# Mutating a minibinder against ribosomal protein bL25

The target was large ribosomal subunit protein bL25 from Clostridium.

Target sequence: MPVDNILALERSSNAKKIRREGFIPGIIYGQDFEAKSVQFDFLELNKLLKDNTKTSRFKVNIGNSSTRCIVKEIQRDSATGKLIHIDMQSISENEEIKIKVPITFTGKRMIESKNLMIENYLTELELSGKMKYMPEGIEIDVEDKELGDKIIVSDIIIDSNLEVLDDKDEVVALISSAKQQEIDEDETEEVLTPEE

Starting binder: MKKIIKQLSEDRKLVLYLEPNPEDKSGRVIVLLIDKDGNIIGASEIDYDDEPIDIQARILENLPKPLSKEEKEELFKEILEEFEKELQ

Backbone model:
């Protein structure tokens, strides 16, 4: 079973009751999709969202049909962090949309081994274009970055069919010195092997 | 389920889907805010349960975020009128 899909049931009772029964209420809507009140299994939805934090879209199965959706809004209890409601938009592959796509970094271990850190200023990139060209996420490899290097929006390679809505000069990340490491480095490195 | 379309301006409209439950005096409404090109720029789902007196507060708290204060107040009056009819 692909992790990128989920079963939605048509909602039959109020939100309070279905939450007690282990479901999360939600709505699915779209330009070509008549709005529908639905419910998702609480554990299945949490797992889907957790496993797909780096993607913007997935498939929703409703009765005998399915549609491709993006998450538009998630409501969480501020005290517990539990999901209480979810909004999804059904989007066709040729539909023009504007979405924010998450930015993640690879090669962070290499940066940390050089006693450097990543100062992250922009966590998502806003893109406009047809859904079929949208990436699920943006990975930036920082393995070879050095102290003082910065990554700006224009450094990000995006499909030419898409428009980047963020300012091209906006700073995504800065490679800087790891201050805590300078104070304690000698004390920890000298005690490596407790041999008897 | 009853569908209501409210034109707010030349550029914006609301589509409401109302589903009252007469057996327990509960119900729900889905509110979509749609621009002139058909894009859905706001959405909200409003539940009420057991007591119709709380419907007003629930509607105001859960209207789509891009609505102005004036738009929320006008919509609230229309929603309340429709809910009262369905709760009869």
């Amino acid at each position: 079973m692909p992790v990128d899909n989920i079963l939605a049931l048509e909602r039959s009772s109020n939100a309070k009751k279905i939450r007690r029964e282990g479901f999360i209420p939600g709505i699915i809507y779209g330009q070509d999709f008549e709005a529908k009140s639905v419910q998702f299994d609480f554990l299945e939805l949490n797992k889907l969202l957790k496993d797909n934090t780096k993607t913007s879209r997935f498939k929703v199965n409703i009765g005998n049909s399915s549609t491709r959706c993006i998450v538009k809004e998630i409501q969480r209890d501020s005290a517990t962090g539990k999901l209480i409601h979810i909004d999804m938009q059904s989007i066709s592959e040729n539909e023009e949309i504007k979405i924010k796509v998450p930015i993640t970094f690879t090669g962070k271990r290499m940066i940390e081994s050089k006693n450097l850190m990543i100062e992250n200023y922009l966590t998502e990139l806003e893109l406009s274009g047809k859904m079929k060209y949208m990436p699920e996420g943006i990975e930036i490899d920082v393995e070879d970055k050095e102290l003082g290097d910065k990554i700006i929006v224009s450094d990000i390679i995006i499909d030419s069919n898409l428009e980047v809505l963020d300012d091209k000069d906006e700073v995504v990340a800065l490679i800087s010195s790891a201050k805590q490491q300078e104070i304690d480095e000698d004390e920890t490195e000298e005690v490596l092997t407790p041999e008897e | 389920m009853k569908k209501i379309i409210k034109q707010l301006s030349e550029d914006r409209k609301l589509v409401l889907y109302l589903e009252p439950n007469p057996e327990d005096k509960s119900g729900r409404v889905i509110v979509l805010l749609i621009d002139k090109d058909g894009n859905i720029i706001g959405a909200s789902e409003i539940d009420y349960d057991d007591e119709p007196i709380d419907i007003q507060a629930r509607i105001l708290e859960n209207l789509p975020k891009p609505l102005s204060k004036e738009e929320k107040e006008e919509l609230f009056k229309e929603i309340l009128e429709e809910f009262e009819k369905e709760l009869q």

All structures and binding outcomes here are a computer model's predictions, not measurements.

## Strands 3 and 4

The first variant, I30H, ranked far lower than the starting design. On binder strand 3, I30 had rested against target I27, A35, K36 and S37, whereas the histidine variant could not be placed reliably. A polar ring probably suited this patch less well than a branched hydrocarbon.

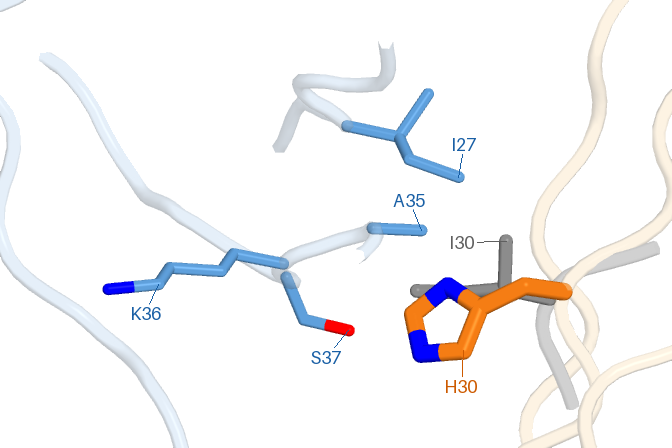
Binder mutation I30H with target I27, A35, K36 and S37, showing the old side chain in gray, the new one in orange and target residues in blue. Here and below, any dashes link polar atoms that lie close in one sampled model; only those that persist from model to model count as bonds in the text.

With A43I, on strand 4, predicted binding was much weaker. The alanine's methyl group had touched target Y29, and with isoleucine there was no dependable model of the complex. This suggested little room for a larger side chain.

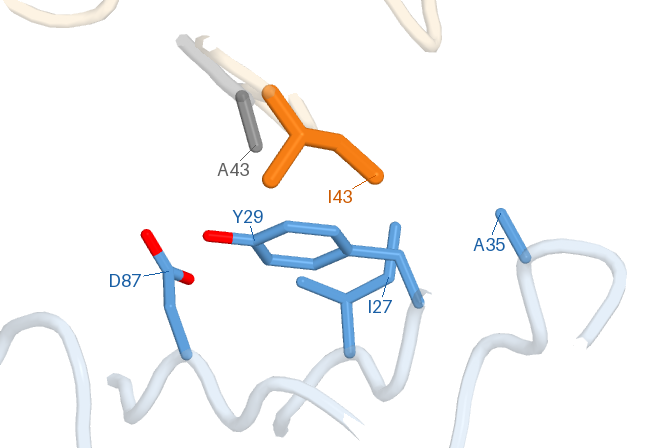
Binder mutation A43I with target I27, Y29, A35 and D87.

A43V was predicted to bind worse than the parent. Valine kept the contact with target Y29 and reached I27 and D87, but binder I30 lost touch with target K36. The extra bulk may have disturbed the neighbouring fit while placing hydrocarbon beside an acidic group.

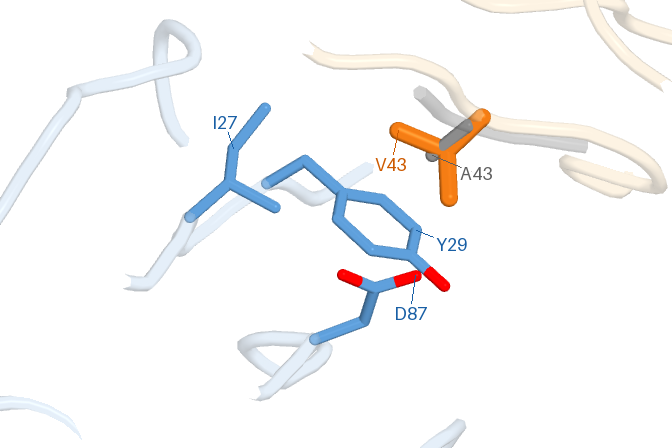
Binder mutation A43V with target I27, Y29 and D87.

## The loops and flanking strands

The loop mutation P22G ranked lower. Neither residue made a lasting contact with the target, so the contacts did not explain the result. Replacing rigid proline with flexible glycine may have loosened the loop.

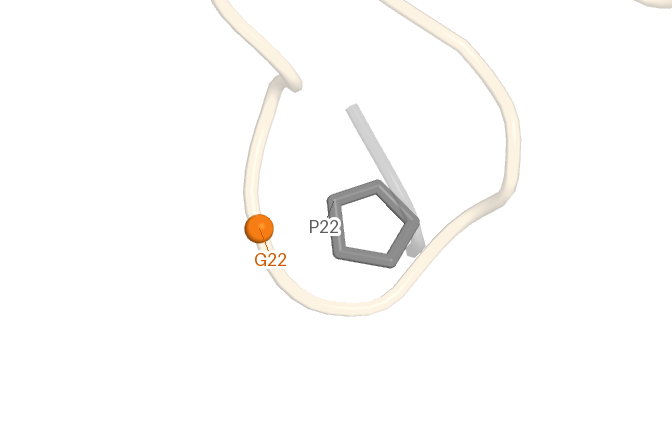
Binder mutation P22G, with the old binder overlaid on the new pose and no target residue near enough to draw.

Combining Y17M, I40W and A43M made the modelled interaction much weaker. In the parent, Y17 on strand 2 lay against target E34 and A35, loop residue I40 against target Y29 and G30, and A43 against target Y29. The variant's placement was uncertain. Two larger side chains could have crowded that tyrosine, but no single mutation could be blamed.

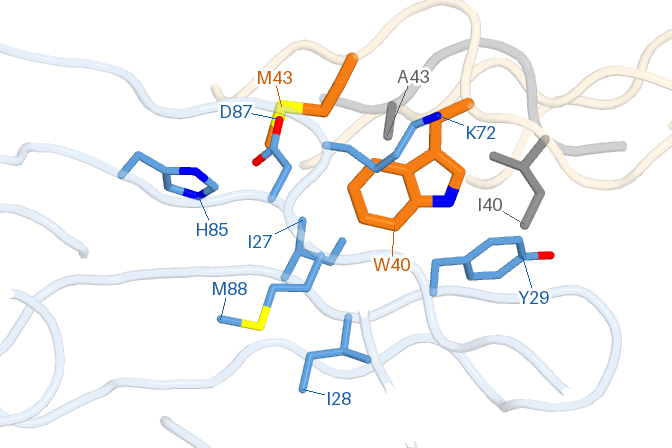
Binder mutations I40W and A43M with target residues including I27, Y29, H85 and D87.

## Around target R11

R28F, on strand 3, was predicted to bind better and replaced the starting design as the parent. The arginine had hydrogen-bonded to target S37 and the backbone of target R11, but it also held its positive charge near that of R11. Phenylalanine gave up those bonds while staying against both residues, and binder D47 gained packing with target A15. Relief of charge repulsion, with a flat ring to preserve the packing, probably outweighed the lost bonds.

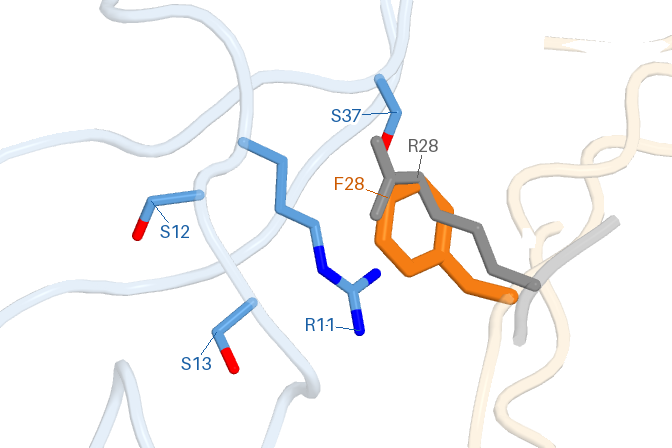
Binder mutation R28F with target R11, S12, S13 and S37.

Predicted binding grew stronger with P22K, S26D and D47E together, and all three were carried forward. On strand 3, S26 had only grazed target N14, whereas D26 hydrogen-bonded to it. On strand 4, E47 did what the aspartate had done, forming a salt bridge with target R11, packing against target A15 and hydrogen-bonding to its backbone. Binder position 22 still had no stable contact. The new bond was a plausible source of the gain, though the mutations were not tested separately.

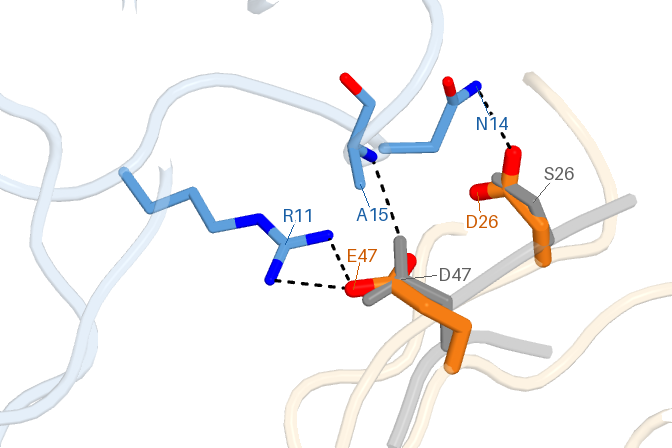
Binder mutations D47E and S26D with target R11, N14 and A15.

E45T ranked far below this parent. From strand 4, E45 had formed a salt bridge with target R11, hydrogen-bonded to target S37 and H85, and lain against I27 and H85. Threonine still touched H85, but the binder shifted, and T45 made backbone hydrogen bonds to target E73 and Q75 and a hydrogen bond to D87. Binder Y17 left target E34, and binder I30 left target K36 and S37. The glutamate's reach and charge appeared to hold the binder in register.

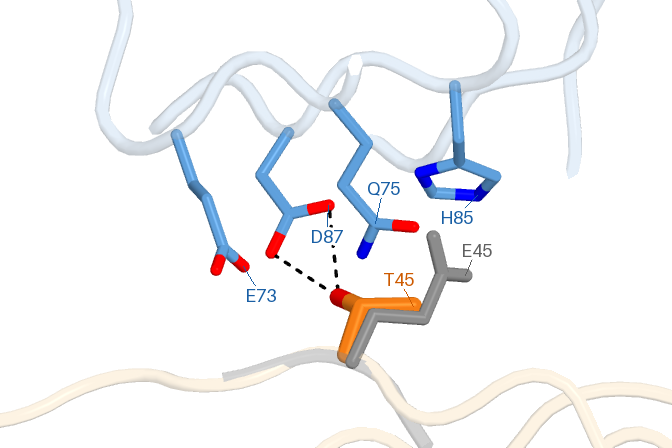
Binder mutation E45T with target E73, Q75, H85 and D87, the old binder overlaid on the new pose.

The modelled interaction weakened sharply with E47Y. Tyrosine hydrogen-bonded to target R11 and lay against R11, A15, P25 and H85. However, the salt bridge and the bond to the A15 backbone disappeared, and binder F28 no longer touched R11. Broader packing seemed a poor substitute for a well-placed carboxylate.

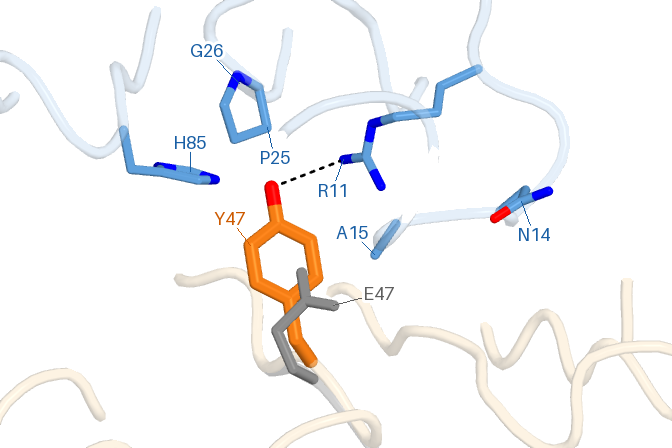
Binder mutation E47Y with target residues including R11, A15, P25 and H85.

## Across the binder's sheet

A variant carrying F28N, I30V and S44L was predicted to bind far worse. In the parent, F28 covered target R11 and S37, I30 sat among target I27, A35, K36 and S37, and S44 on strand 4 just brushed target I27. No reliable arrangement emerged for the variant. Shrinking two packing residues may have removed useful nonpolar surface, although the leucine could also have contributed.

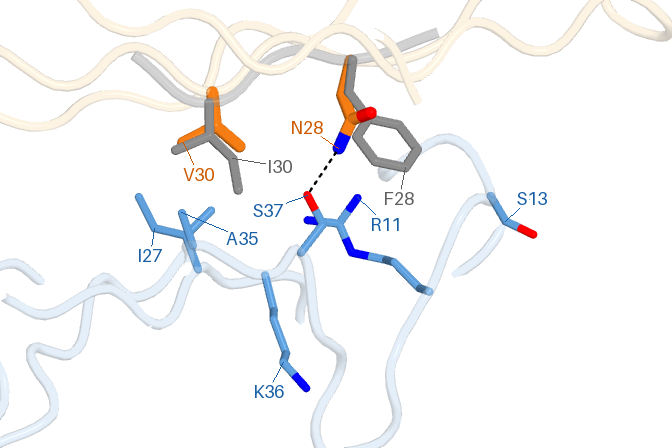
Binder mutations I30V and F28N with target R11, S13, I27, A35, K36 and S37.

I30F made predicted binding much weaker. Isoleucine's fit against target I27 and A35 through S37 gave way to a complex too uncertain to interpret. Since both histidine and nonpolar phenylalanine fared badly, ring shape or bulk now looked a likelier problem than polarity alone.

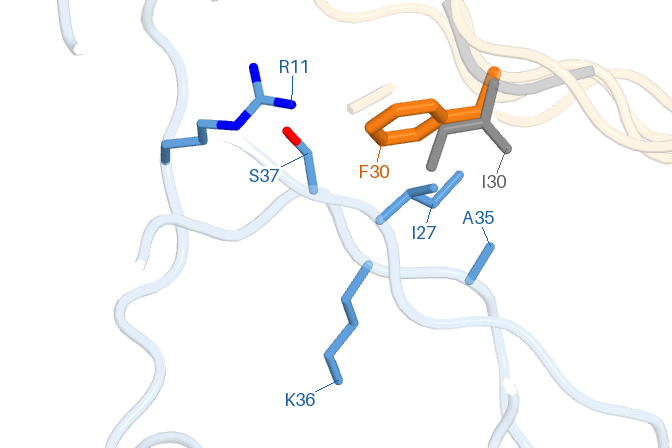
Binder mutation I30F with target R11, I27, A35, K36 and S37.

Together, D26N, F28L and E47R ranked far lower. The parent's residues had supplied the hydrogen bond to target N14, the packing against target R11 and S37, and a salt bridge to R11, respectively. The variant could not be positioned with confidence. Reversing a charge beside R11 was a likely penalty, but its effect could not be separated from the other two changes.

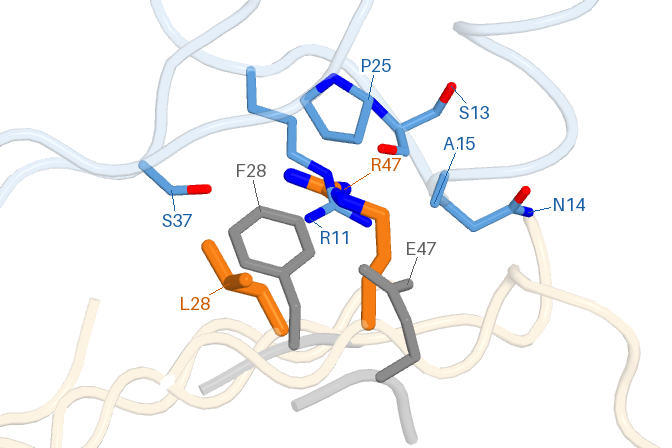
Binder mutations E47R and F28L, overlaid on the earlier design's pose, with target residues including R11, N14, A15 and S37.

For A43L, the modelled interaction was much weaker. Like valine, leucine touched target I27 and D87 as well as Y29, alanine's partner. This time binder N39 lost its hydrogen bond to target Q31. Every enlargement at position 43 had ranked lower, consistent with a site where the two proteins needed to approach closely.

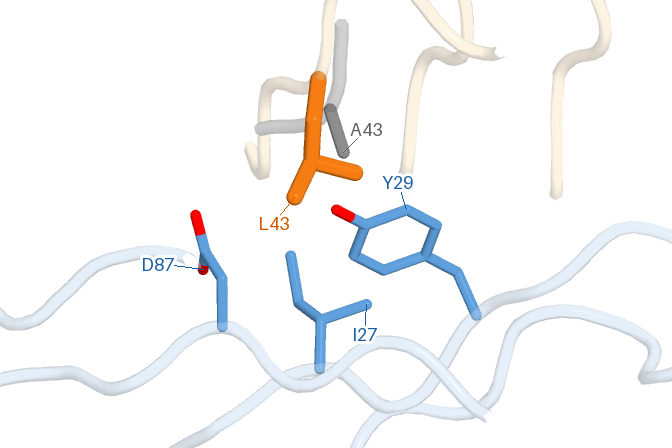
Binder mutation A43L with target I27, Y29 and D87.

## The periphery

L14V, on strand 2, ranked higher and became the parent. Neither leucine nor valine held a steady contact with the target, but K3 on binder strand 1 gained a salt bridge with target E34. Valine generally favors strands and may have subtly adjusted the sheet, so the benefit was presumably indirect.

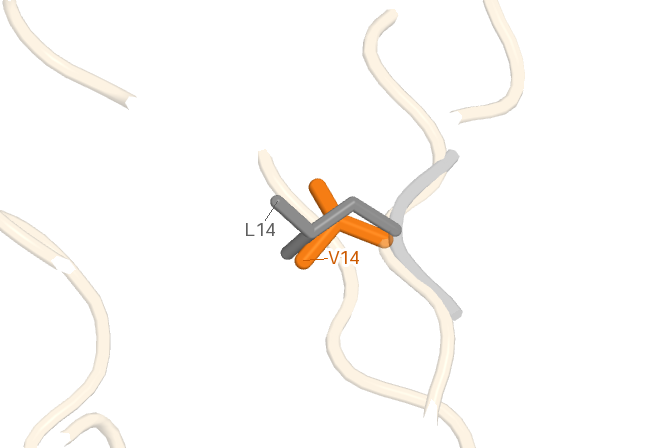
Binder mutation L14V, with no target residue near enough to draw.

K65N left predicted binding about the same and was not kept. This loop position had no persistent target contact with either side chain, which fitted the lack of effect.

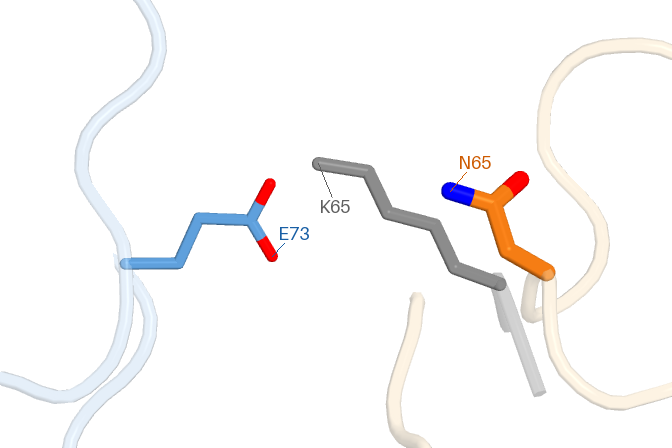
Binder mutation K65N with target E73.

## The target's R11 to A15 segment

F28M was predicted to bind worse. Methionine kept the contact with target S37 but lay against S12 and S13 instead of R11. The salt bridges from binder E47 to target R11 and from binder K3 to target E34 were lost, as was the contact of binder I30 with target S37. The rigid ring may have supported the surrounding contacts better than a flexible chain did.

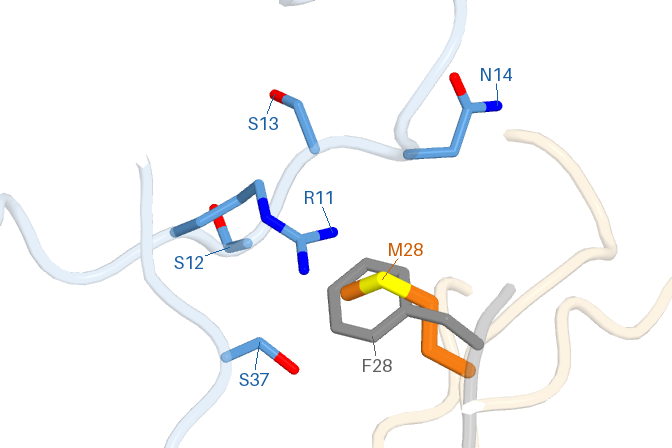
Binder mutation F28M with target R11, S12, S13, N14 and S37.

E47Y, now made in the parent containing V14, ranked far lower. Tyrosine kept only the packing against target A15, losing the hydrogen bond to its backbone and the salt bridge with target R11. Binder F28 again came away from R11. The same losses in two parents supported the need for an acidic side chain here.

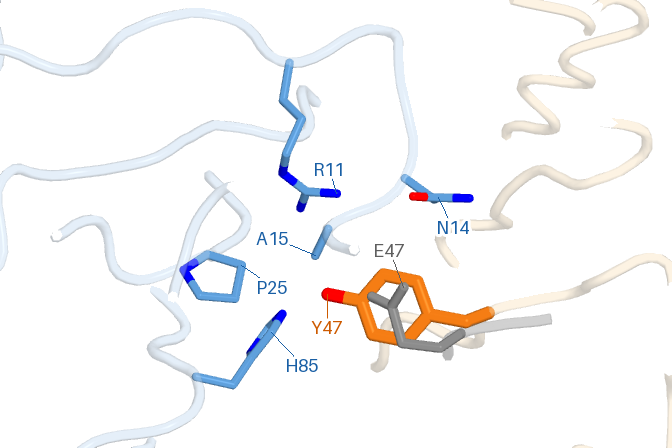
Binder mutation E47Y with target R11, N14, A15, P25 and H85.

## The interface as a whole

The best design carried L14V, P22K, S26D, R28F and D47E. It ranked far higher than the starting design, and its interface was predicted with confidence.

Final binder: MKKIIKQLSEDRKVVLYLEPNKEDKDGFVIVLLIDKDGNIIGASEIEYDDEPIDIQARILENLPKPLSKEEKEELFKEILEEFEKELQ

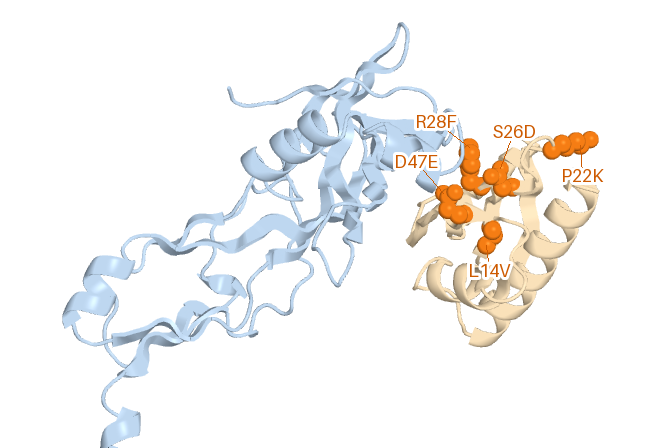
The final complex, with the target in pale blue, the binder in pale orange and side chains that differ from the start as orange spheres.

The predictions favored a binder that met target R11 with two acidic side chains and an aromatic ring. Binder E45 formed a salt bridge with R11 while hydrogen-bonding to target S37 and H85, an acid at binder position 47 linked R11 with the backbone of target A15, and binder F28 packed alongside without adding positive charge. Near target I27 and Y29, shape appeared to matter most, with isoleucine preferred at binder position 30 and alanine at 43.

Around this core, the best model placed binder Y17 against target E34 and A35, and binder L32 and I40 against target Y29. Polar links joined binder D26 to target N14, binder K3 to target E34, and binder N39 and the G38 backbone to target Q31. None of these positions was mutated alone, so their preferences remained less certain. Valine was favored over leucine at binder position 14 despite having no steady target contact.

The predictions argued against rings at binder position 30, side chains larger than alanine at 43, loss of the acid at 45 or 47, positive charge beside target R11, and glycine at binder position 22. Added contacts did not improve predicted binding when they displaced the salt bridges or disturbed the existing fit.